# Side-chain swaps in an antibody Fv against a DUF4339 domain-containing protein

The starting design is an antibody Fv modelled against a DUF4339 domain-containing protein from Erysipelotrichaceae, where it sits over a short helix and nearby loops. Structures and binding outcomes alike are in silico predictions, not measurements.

Target: MDAGSEKIWYYMKNDGSRDKYGPYSDKELSNLISKGILDGNDWIWMPDLSQWMKIGNTIYSFYLTESSEFENDFNI

Starting design: VH: QVQLQQSGPELEKPGASVKISCKASGYTFTEYAMNWVKQSHGKSLEWIGLISKYLDILSYNQKFRGKATLTVDKSSSTAYMDLLSLTSEDSAVYFCARGSDYRLDMDYWGSGTPVTVSS VL: DIELTQSPAIMSASPGEKVTMTCSASSSVYNIHWYQQKSGTSPKRWIYDASNLASGVPGRFSGSGSGNSYSLTISSVEAEDDATYYCQQGKNKLFTFGSGTKVEIK

Folding the sequences together gives this model.
């Protein structure tokens, strides 16, 4: 089984709607996060998890980016 | 069943480098992140960084950028940490620690590798 | 950097006593994890996601809290609980640990 190719992830925005979106692969999920579509307060879940997890409380938080963070690109 | 076996104690001179190993067994090595943690004598724990081949993540605590280098060899299920340009401040016990599932904790810890830097 | 302040730094207790230690974050975190370390050994995950006991952890341990204030409680201490307990968090791509609470059992 190829790691990251299975579409197993779902997300909910932390906006009160409780709309569930998915499934997404690891790469699709990481892309949604790195593009700022999802942030650390949004929720993710996959079948092996007993509950939804905030992105910021998962290893996927390492894909979070802020366009103006001091250690980012235009620090040049 | 999960085991993280670290290489033995190191005694080095200032300016030298050391490479610490952490051999994993009892789980699918590439499916979990590996963290490295420093414990100075009688002091709290400091996170050095993590590496995950599964998620293609390599991240360092800014304090250790340029000091530590993390790598893995998935064929031998071994994580490595290189410490460069050693000083007496690098004297500590160094642990590898596996990240659990998708959480930001460390569920299994290695035995620890003491590093002593003396002139 | 989110600083974790543990209190007290050292405490003594007799078998059967209830003990509580705290972990305060300098700003809000998503969760706190707790580790037990006995002298000369590696840390062990003890409590994760604030309140879940790790496998094999006795039921006399509990954790609670949210935001920037968390606690670990031992309802009735036993001699084997003599250890240092560390809290940890991982917000903003930087894992930080508290300085520890050393529990001494008399």
């Amino acid at each position: 089984m190829d790691a990251g190719s299975e579409k197993i992830w779902y997300y909910m925005k932390n906006d009160g709607s409780r709309d569930k979106y998915g499934p997404y692969s690891d790469k699709e999920l990481s892309n949604l996060i790195s593009k700022g579509i999802l942030d650390g307060n949004d929720w993710i879940w996959m079948p092996d998890l007993s509950q939804w997890m905030k992105i910021g409380n998962t290893i996927y938080s390492f894909y979070l980016t802020e366009s103006s963070e001091f250690e980012n690109d235009f620090n040049i | 069943q999960v085991q993280l076996q670290q290489s033995g104690p190191e005694l080095e001179k200032p300016g030298a480098s050391v490479k610490i190993s952490c051999k994993a067994s009892g789980y699918t090595f590439t499916e979990y992140a590996m963290n490295w943690v420093k414990q100075s004598h009688g002091k709290s724990l400091e996170w050095i960084g993590l590496i995950s081949k599964y998620l293609d993540i390599l991240s360092y605590n800014q304090k250790f950028r340029g000091k530590a280098t993390l790598t893995v060899d998935k064929s031998s299920s071994t994580a490595y940490m290189d410490l460069l340009s050693l000083t007496s401040e690098d004297s500590a016990v160094y642990f590898c620690a596996r990240g659990s599932d998708y959480r930001l904790d460390m569920d299994y810890w290695g035995s620890g590798t003491p590093v002593t830097v003396s002139s | 950097d989110i600083e974790l302040t543990q209190s007290p730094a050292i405490m003594s207790a007799s078998p059967g006593e209830k003990v509580t230690m705290t972990c305060s974050a300098s700003s809000s975190v998503y969760n706190i994890h707790w580790y037990q370390q006995k002298s000369g050994t590696s840390p062990k995950r003890w409590i994760y996601d604030a309140s879940n006991l790790a496998s094999g952890v006795p039921g006399r341990f509990s954790g609670s809290g949210s935001g920037n204030s968390y606690s670990l409680t031992i309802s009735s201490v036993e001699a084997e609980d003599d250890a240092t307990y560390y809290c940890q968090q991982g917000k903003n791509k930087l894992f930080t640990f508290g300085s520890g609470t050393k529990v001494e059992i008399k």

Numbering is sequential along each chain. Binder residues carry VH or VL, and unprefixed residues belong to the target.

On the target helix, F62 is surrounded by VH W47, VH L50, VH I57, VH S59, VL K93 and VL F95. VH L55 rests against I59 and Y60, and VH Y54 hydrogen-bonds to D26. VH Y102, VH L104 and VL Y30 reach the neighbouring loops.

## 1. Variant at VH 54, 56 and 102

For VH Y54->K, VH D56->L and VH Y102->I, predicted affinity shows no real departure from the starting design, which remains the running best. In CDR-H3, VH I102 keeps the W9 contact and the main-chain hydrogen bond with I59, but trades M46 and Y60 for L49 and M53, another hydrophobic surface. VH K54 only grazes D26, to which the tyrosine was hydrogen-bonded. VH 56 makes no lasting contact in either form.

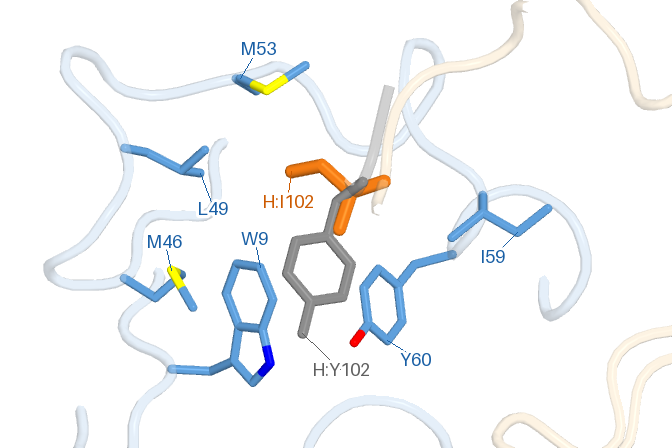
VH Y102->I, with the old side chain gray, the new one orange, and target W9, M46, L49, M53, I59 and Y60 blue. Throughout, dashed lines are the polar contacts of just the one model drawn; the text counts only contacts that most of the models share.

## 2. Variant at VH 104, VL 30 and VL 95

Against the target, VH L104->S, VL Y30->F and VL F95->M make for a far worse predicted binder. The original residues cover N57 to I59, the loop around G56, and F62, respectively. The variant cannot be placed reliably, so its contacts are unknown. Lost hydrophobic packing is a plausible cause, but no single swap can be blamed.

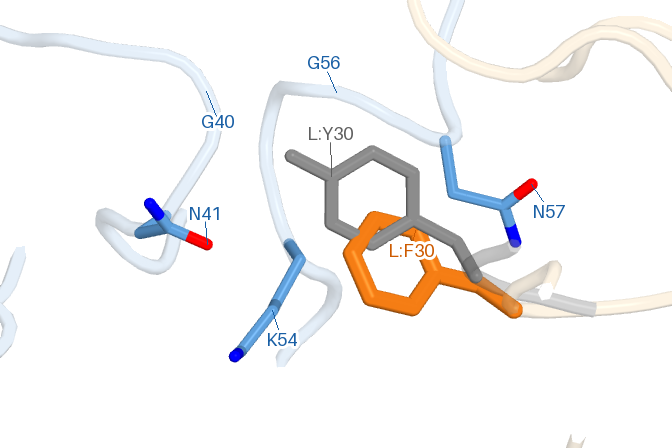
VL Y30->F beside target G40, N41, K54, G56 and N57.

## 3. Variant at VH 102

If VH Y102->G is introduced, the computed verdict for binding is impairment. Glycine preserves the main-chain hydrogen bond with I59 but gives up the ring's contacts with W9, M46 and Y60. This suggests that the backbone bond needs support from a side chain covering the hydrophobic patch.

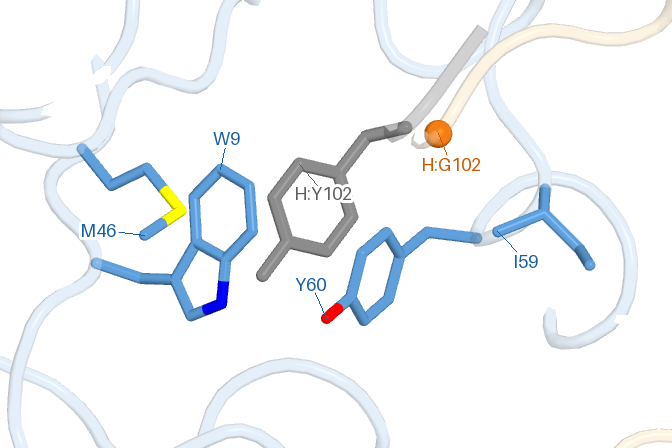
VH Y102->G beside target W9, M46, I59 and Y60.

## 4. Variant at VH 55, VH 104 and VL 31

What VH L55->M, VH L104->H and VL N31->L produce is weaker predicted binding. VH H104 gains hydrogen bonds to S61 and the T58 backbone but no longer lies against I59. VH M55 adds packing with Y63, and VL L31 meets N57 more fully. The new polar bonds may not repay the lost nonpolar contact, although the swaps are not separated here.

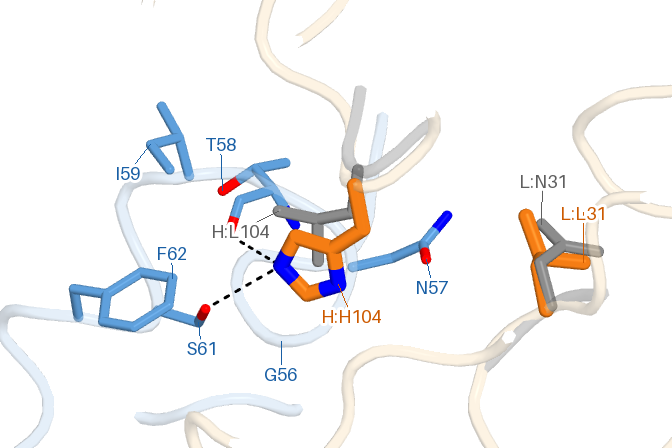
VH L104->H and VL N31->L beside target N57, T58, I59 and S61.

## 5. Variant at VH 31, 54 and 102

For VH E31->R, VH Y54->K and VH Y102->I, predicted affinity improves over the running best, and all three swaps are carried forward. VH K54 replaces the hydrogen bond to D26 with a salt bridge, while VH I102 again lies against W9, L49 and M53.

Variant 1 shares these two swaps without the bridge or the gain, so the difference lies in adding VH R31, keeping VH D56, or both. Neither holds a contact with the target. A longer-range charge effect is possible but unproven.

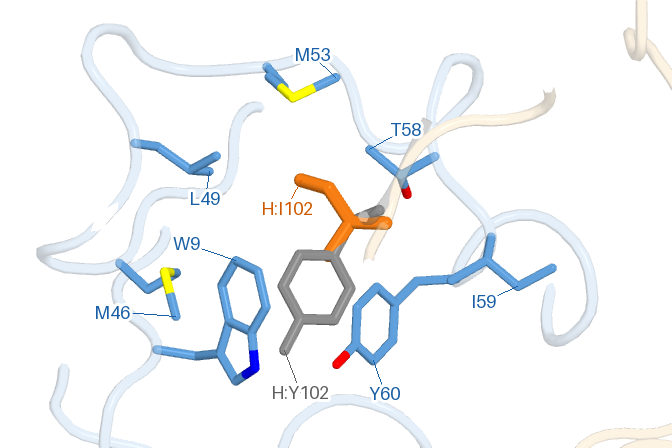
VH Y102->I beside target W9, M46, L49, M53 and I59.

## 6. Variant at VH 55, VL 30 and VL 93

VH L55->N, VL Y30->F and VL K93->R make for a worse modelled binder. VH N55 keeps I59 and the bond to Y63 but loses D26 and Y60, and the adjacent VH K54 salt bridge disappears. VL F30 and VL R93 retain their predecessors' contacts, the arginine adding S61. A polar residue in the leucine's largely nonpolar site is therefore the likeliest cause, though it is not tested alone.

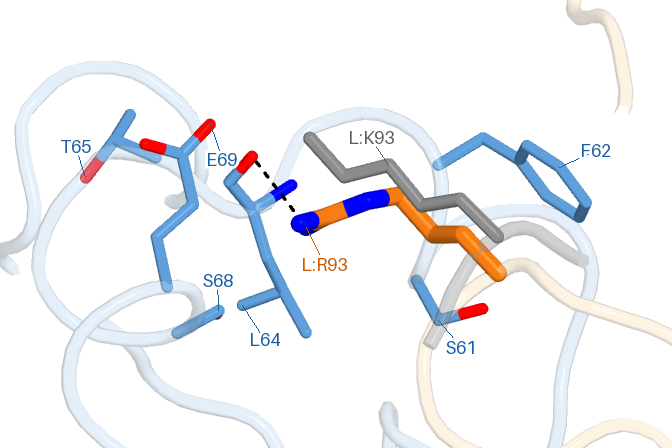
VL K93->R beside target S61, F62 and L64.

## 7. Variant at VL 30

If VL Y30->G is introduced, the predicted verdict is essentially no change, and the tyrosine stays. Its ring, in CDR-L1, lies across K54, G56 and N57, whereas glycine just brushes N57. That packing apparently contributes little overall.

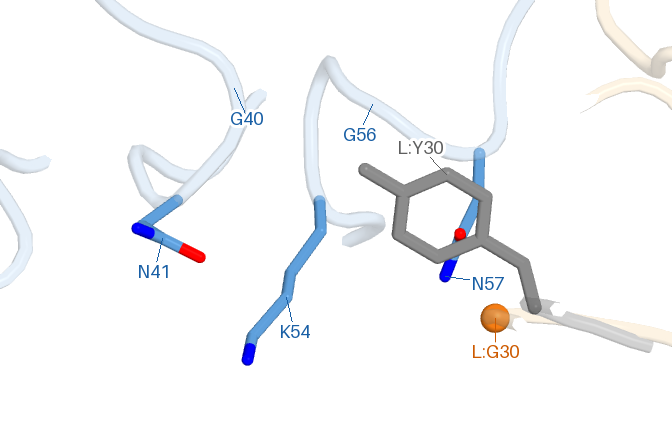
VL Y30->G beside target G40, N41, K54, G56 and N57.

## 8. Variant at VH 101

What VH D101->P produces is tighter predicted binding, and the proline joins the running best. Both residues merely skim I59, but neighbouring VH I102 gains contact with M46. Proline may steady CDR-H3 in a shape that suits the hydrophobic patch, or removing a negative charge may help against this acidic target.

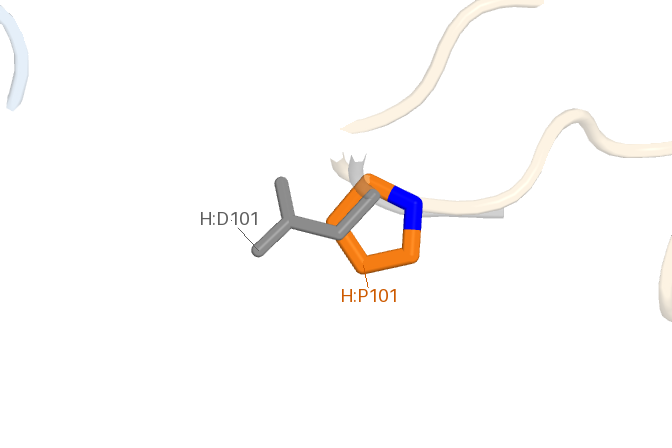
VH D101->P, with no target residue near enough to be drawn.

## 9. Variant at VH 104

For VH L104->P, predicted affinity declines from the running best. Proline still meets N57 and T58 but not I59, and the VH K54 salt bridge is also lost. Its compact ring probably lacks leucine's reach and may distort this part of CDR-H3.

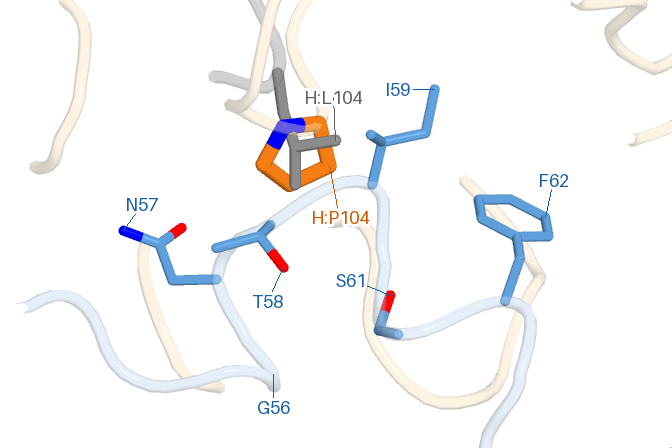
VH L104->P beside target N57, T58, I59, S61 and F62.

## 10. Variant at VH 55

Against the target, VH L55->W makes for a worse predicted binder. Tryptophan keeps I59 and Y60 and exchanges packing with D26 for Y63. VH I57 picks up I59, but the VH K54 salt bridge breaks and VH I102 loses M46 and L49. The bulky ring seems to fit into CDR-H2 only at a cost to contacts elsewhere.

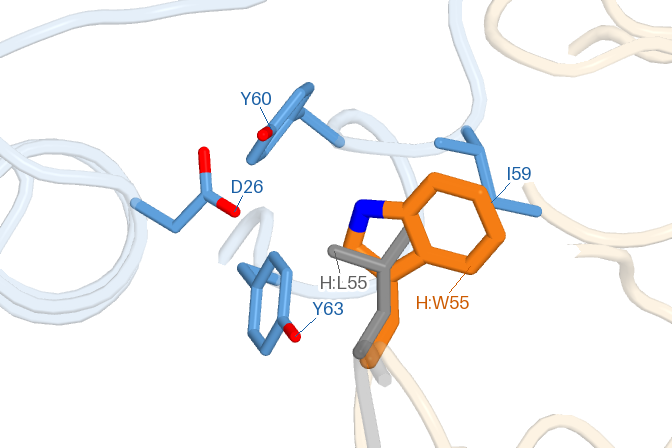
VH L55->W beside target D26, I59, Y60 and Y63.

## 11. Variant at VH 55, VL 31 and VL 93

If VH L55->Y, VL N31->Y and VL K93->F are introduced, the computed verdict for binding is severe impairment. VL F93 lies against I59 and F62, but its side chain cannot donate lysine's hydrogen bond to the L64 backbone. VH Y55 loses D26, while VL Y31 settles against N57. The Fv shifts, VH W47 and VH L50 leave F62, and the salt bridge is lost. Together, the added rings may crowd the binder out of position.

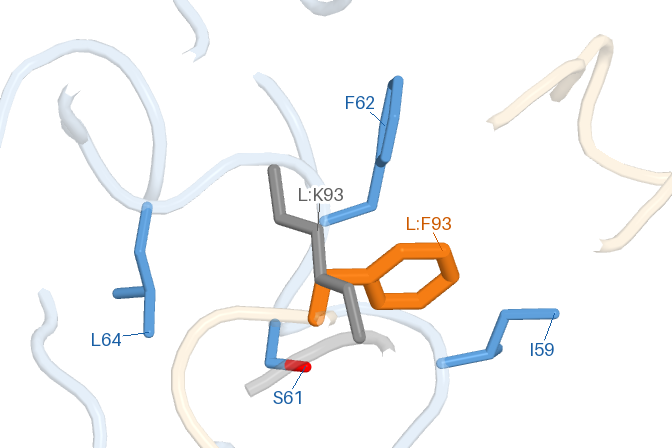
VL K93->F beside target I59, S61, F62 and L64.

## 12. Variant at VH 31, 102 and 103

What VH R31->E, VH I102->Y and VH R103->G produce is nearly unaltered predicted binding, and none is kept. VH Y102 covers W9, M46 and L49 and keeps the I59 bond, though it loses T58. VH G103 trades arginine's packing against M53 for glancing contacts, VH E31 gives up a faint contact with A3, and VL N31 closes on N57. Unless the effects cancel, neither arginine is essential, and tyrosine serves about as well as isoleucine.

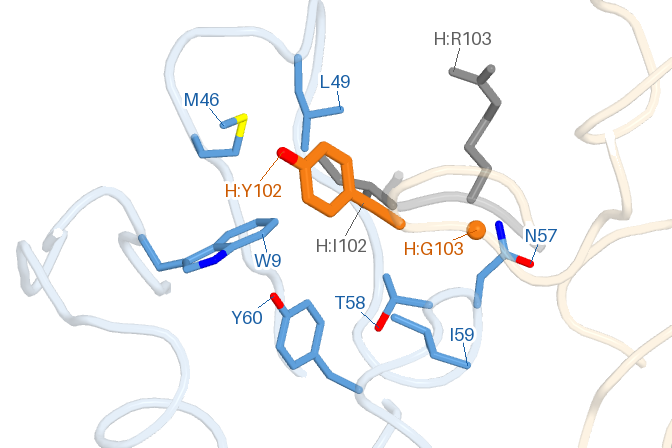
VH I102->Y and VH R103->G beside target W9, M46, L49, T58 and I59.

## 13. Variant at VH 55

For VH L55->V, predicted affinity falls below the running best. Valine touches I59, Y60 and Y63 but not D26. VH L50 loses I59, and a new hydrogen bond from VH K54 to Y60 does not make up the difference. Since valine is also hydrophobic, leucine's length and shape appear to matter.

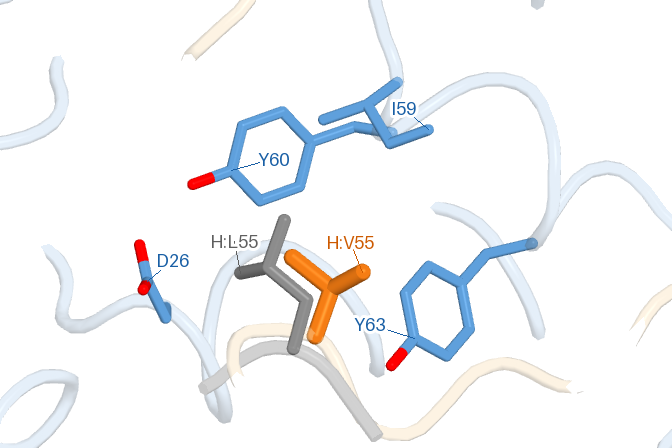
VH L55->V beside target D26, I59, Y60 and Y63.

## 14. Variant at VH 33, VH 100 and VL 31

VH A33->S, VH S100->D and VL N31->T make for a better predicted binder, which becomes the running best. Neither VH position holds a target contact before or after, and VL 31 only grazes N57 in both forms. The contacts do not explain the gain.

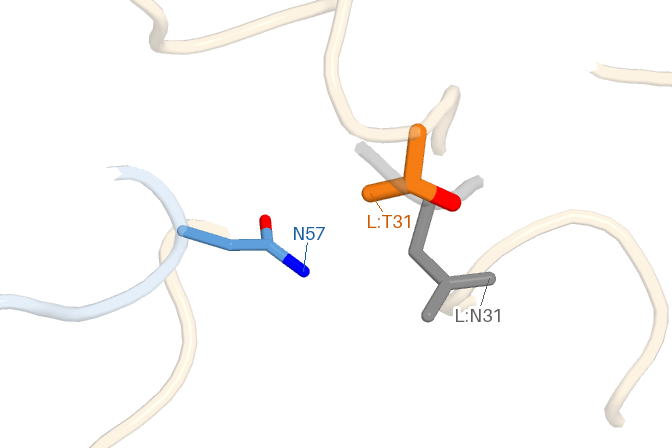
VL N31->T beside target N57.

## 15. Variant at VH 102, VL 27 and VL 92

If VH I102->T, VL S27->T and VL N92->E are introduced, binding is predicted to be greatly impaired. VH T102 retains only L49, losing W9, M46 and T58, and the main-chain bond with I59 passes to VH P101. VH I57 gains I59, but VH L50 and VH L104 lose it, and VL K93 leaves S61. Neither swapped VL residue engages the target. Threonine is plausibly too small and polar for its patch, although the added negative charge could also contribute.

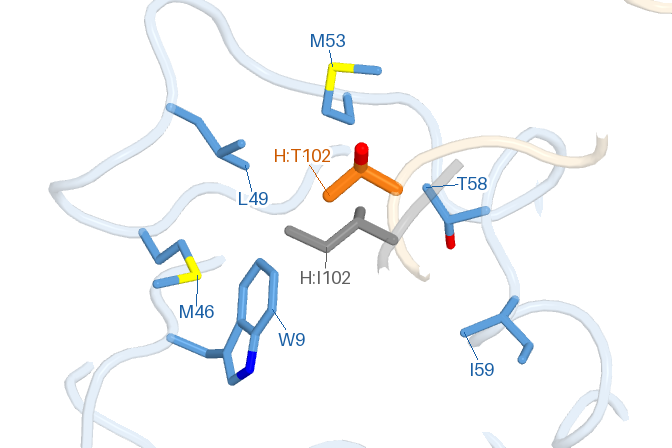
VH I102->T beside target W9, M46, L49, M53, T58 and I59.

## 16. Variant at VL 92

What VL N92->F produces is much the same predicted binding, so the swap is not retained. Phenylalanine in CDR-L3 reaches E69, whereas asparagine has no stable partner. A nonpolar ring against a charged residue at the rim probably offers little.

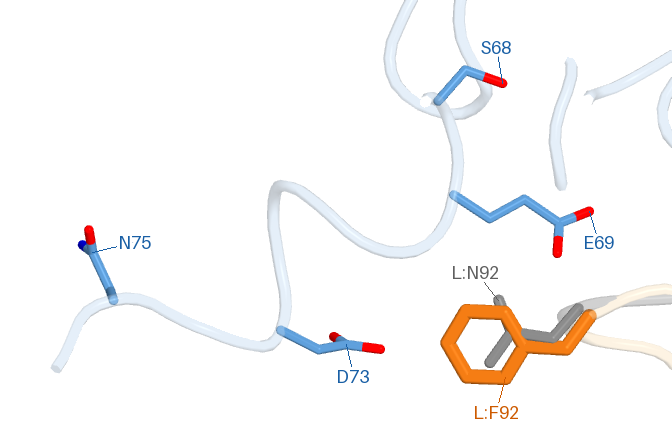
VL N92->F beside target S68, E69, D73 and N75.

## The overall best and what the target wants

Variant 14 is the overall best, with a confidently modelled interface and far better predicted binding than the start. It carries VH E31->R, VH A33->S, VH Y54->K, VH S100->D, VH D101->P, VH Y102->I and VL N31->T.

Final design: VH: QVQLQQSGPELEKPGASVKISCKASGYTFTRYSMNWVKQSHGKSLEWIGLISKKLDILSYNQKFRGKATLTVDKSSSTAYMDLLSLTSEDSAVYFCARGDPIRLDMDYWGSGTPVTVSS VL: DIELTQSPAIMSASPGEKVTMTCSASSSVYTIHWYQQKSGTSPKRWIYDASNLASGVPGRFSGSGSGNSYSLTISSVEAEDDATYYCQQGKNKLFTFGSGTKVEIK

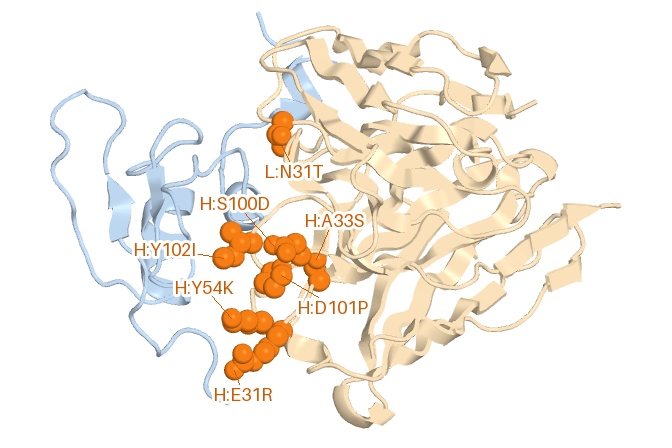
The final complex, with the target pale blue, the binder pale orange and side chains that differ from the start as orange spheres.

The predictions favor a close, largely hydrophobic fit around target I59 to Y63. VH W47, VH L50, VH I57, VH S59 and VL F95 enclose F62, and VL K93 adds a hydrogen bond to the L64 backbone. Leucine is preferred at VH 55 and VH 104, where it touches I59 and every variant replacing it fares worse.

The patch around W9, M46 and L49 favors a substantial hydrophobic side chain at VH 102, isoleucine or tyrosine, with its backbone bonded to I59. Proline is favored at VH 101. Lysine at VH 54 complements D26, although its benefit is never isolated. Packing at the rim by VL 30 or VL 92 appears to matter little.

The predictions argue against glycine, and probably threonine, at VH 102, against proline at VH 104, and against shorter or bulkier residues at VH 55. They also disfavor adding several aromatic rings that together loosen the enclosure of F62.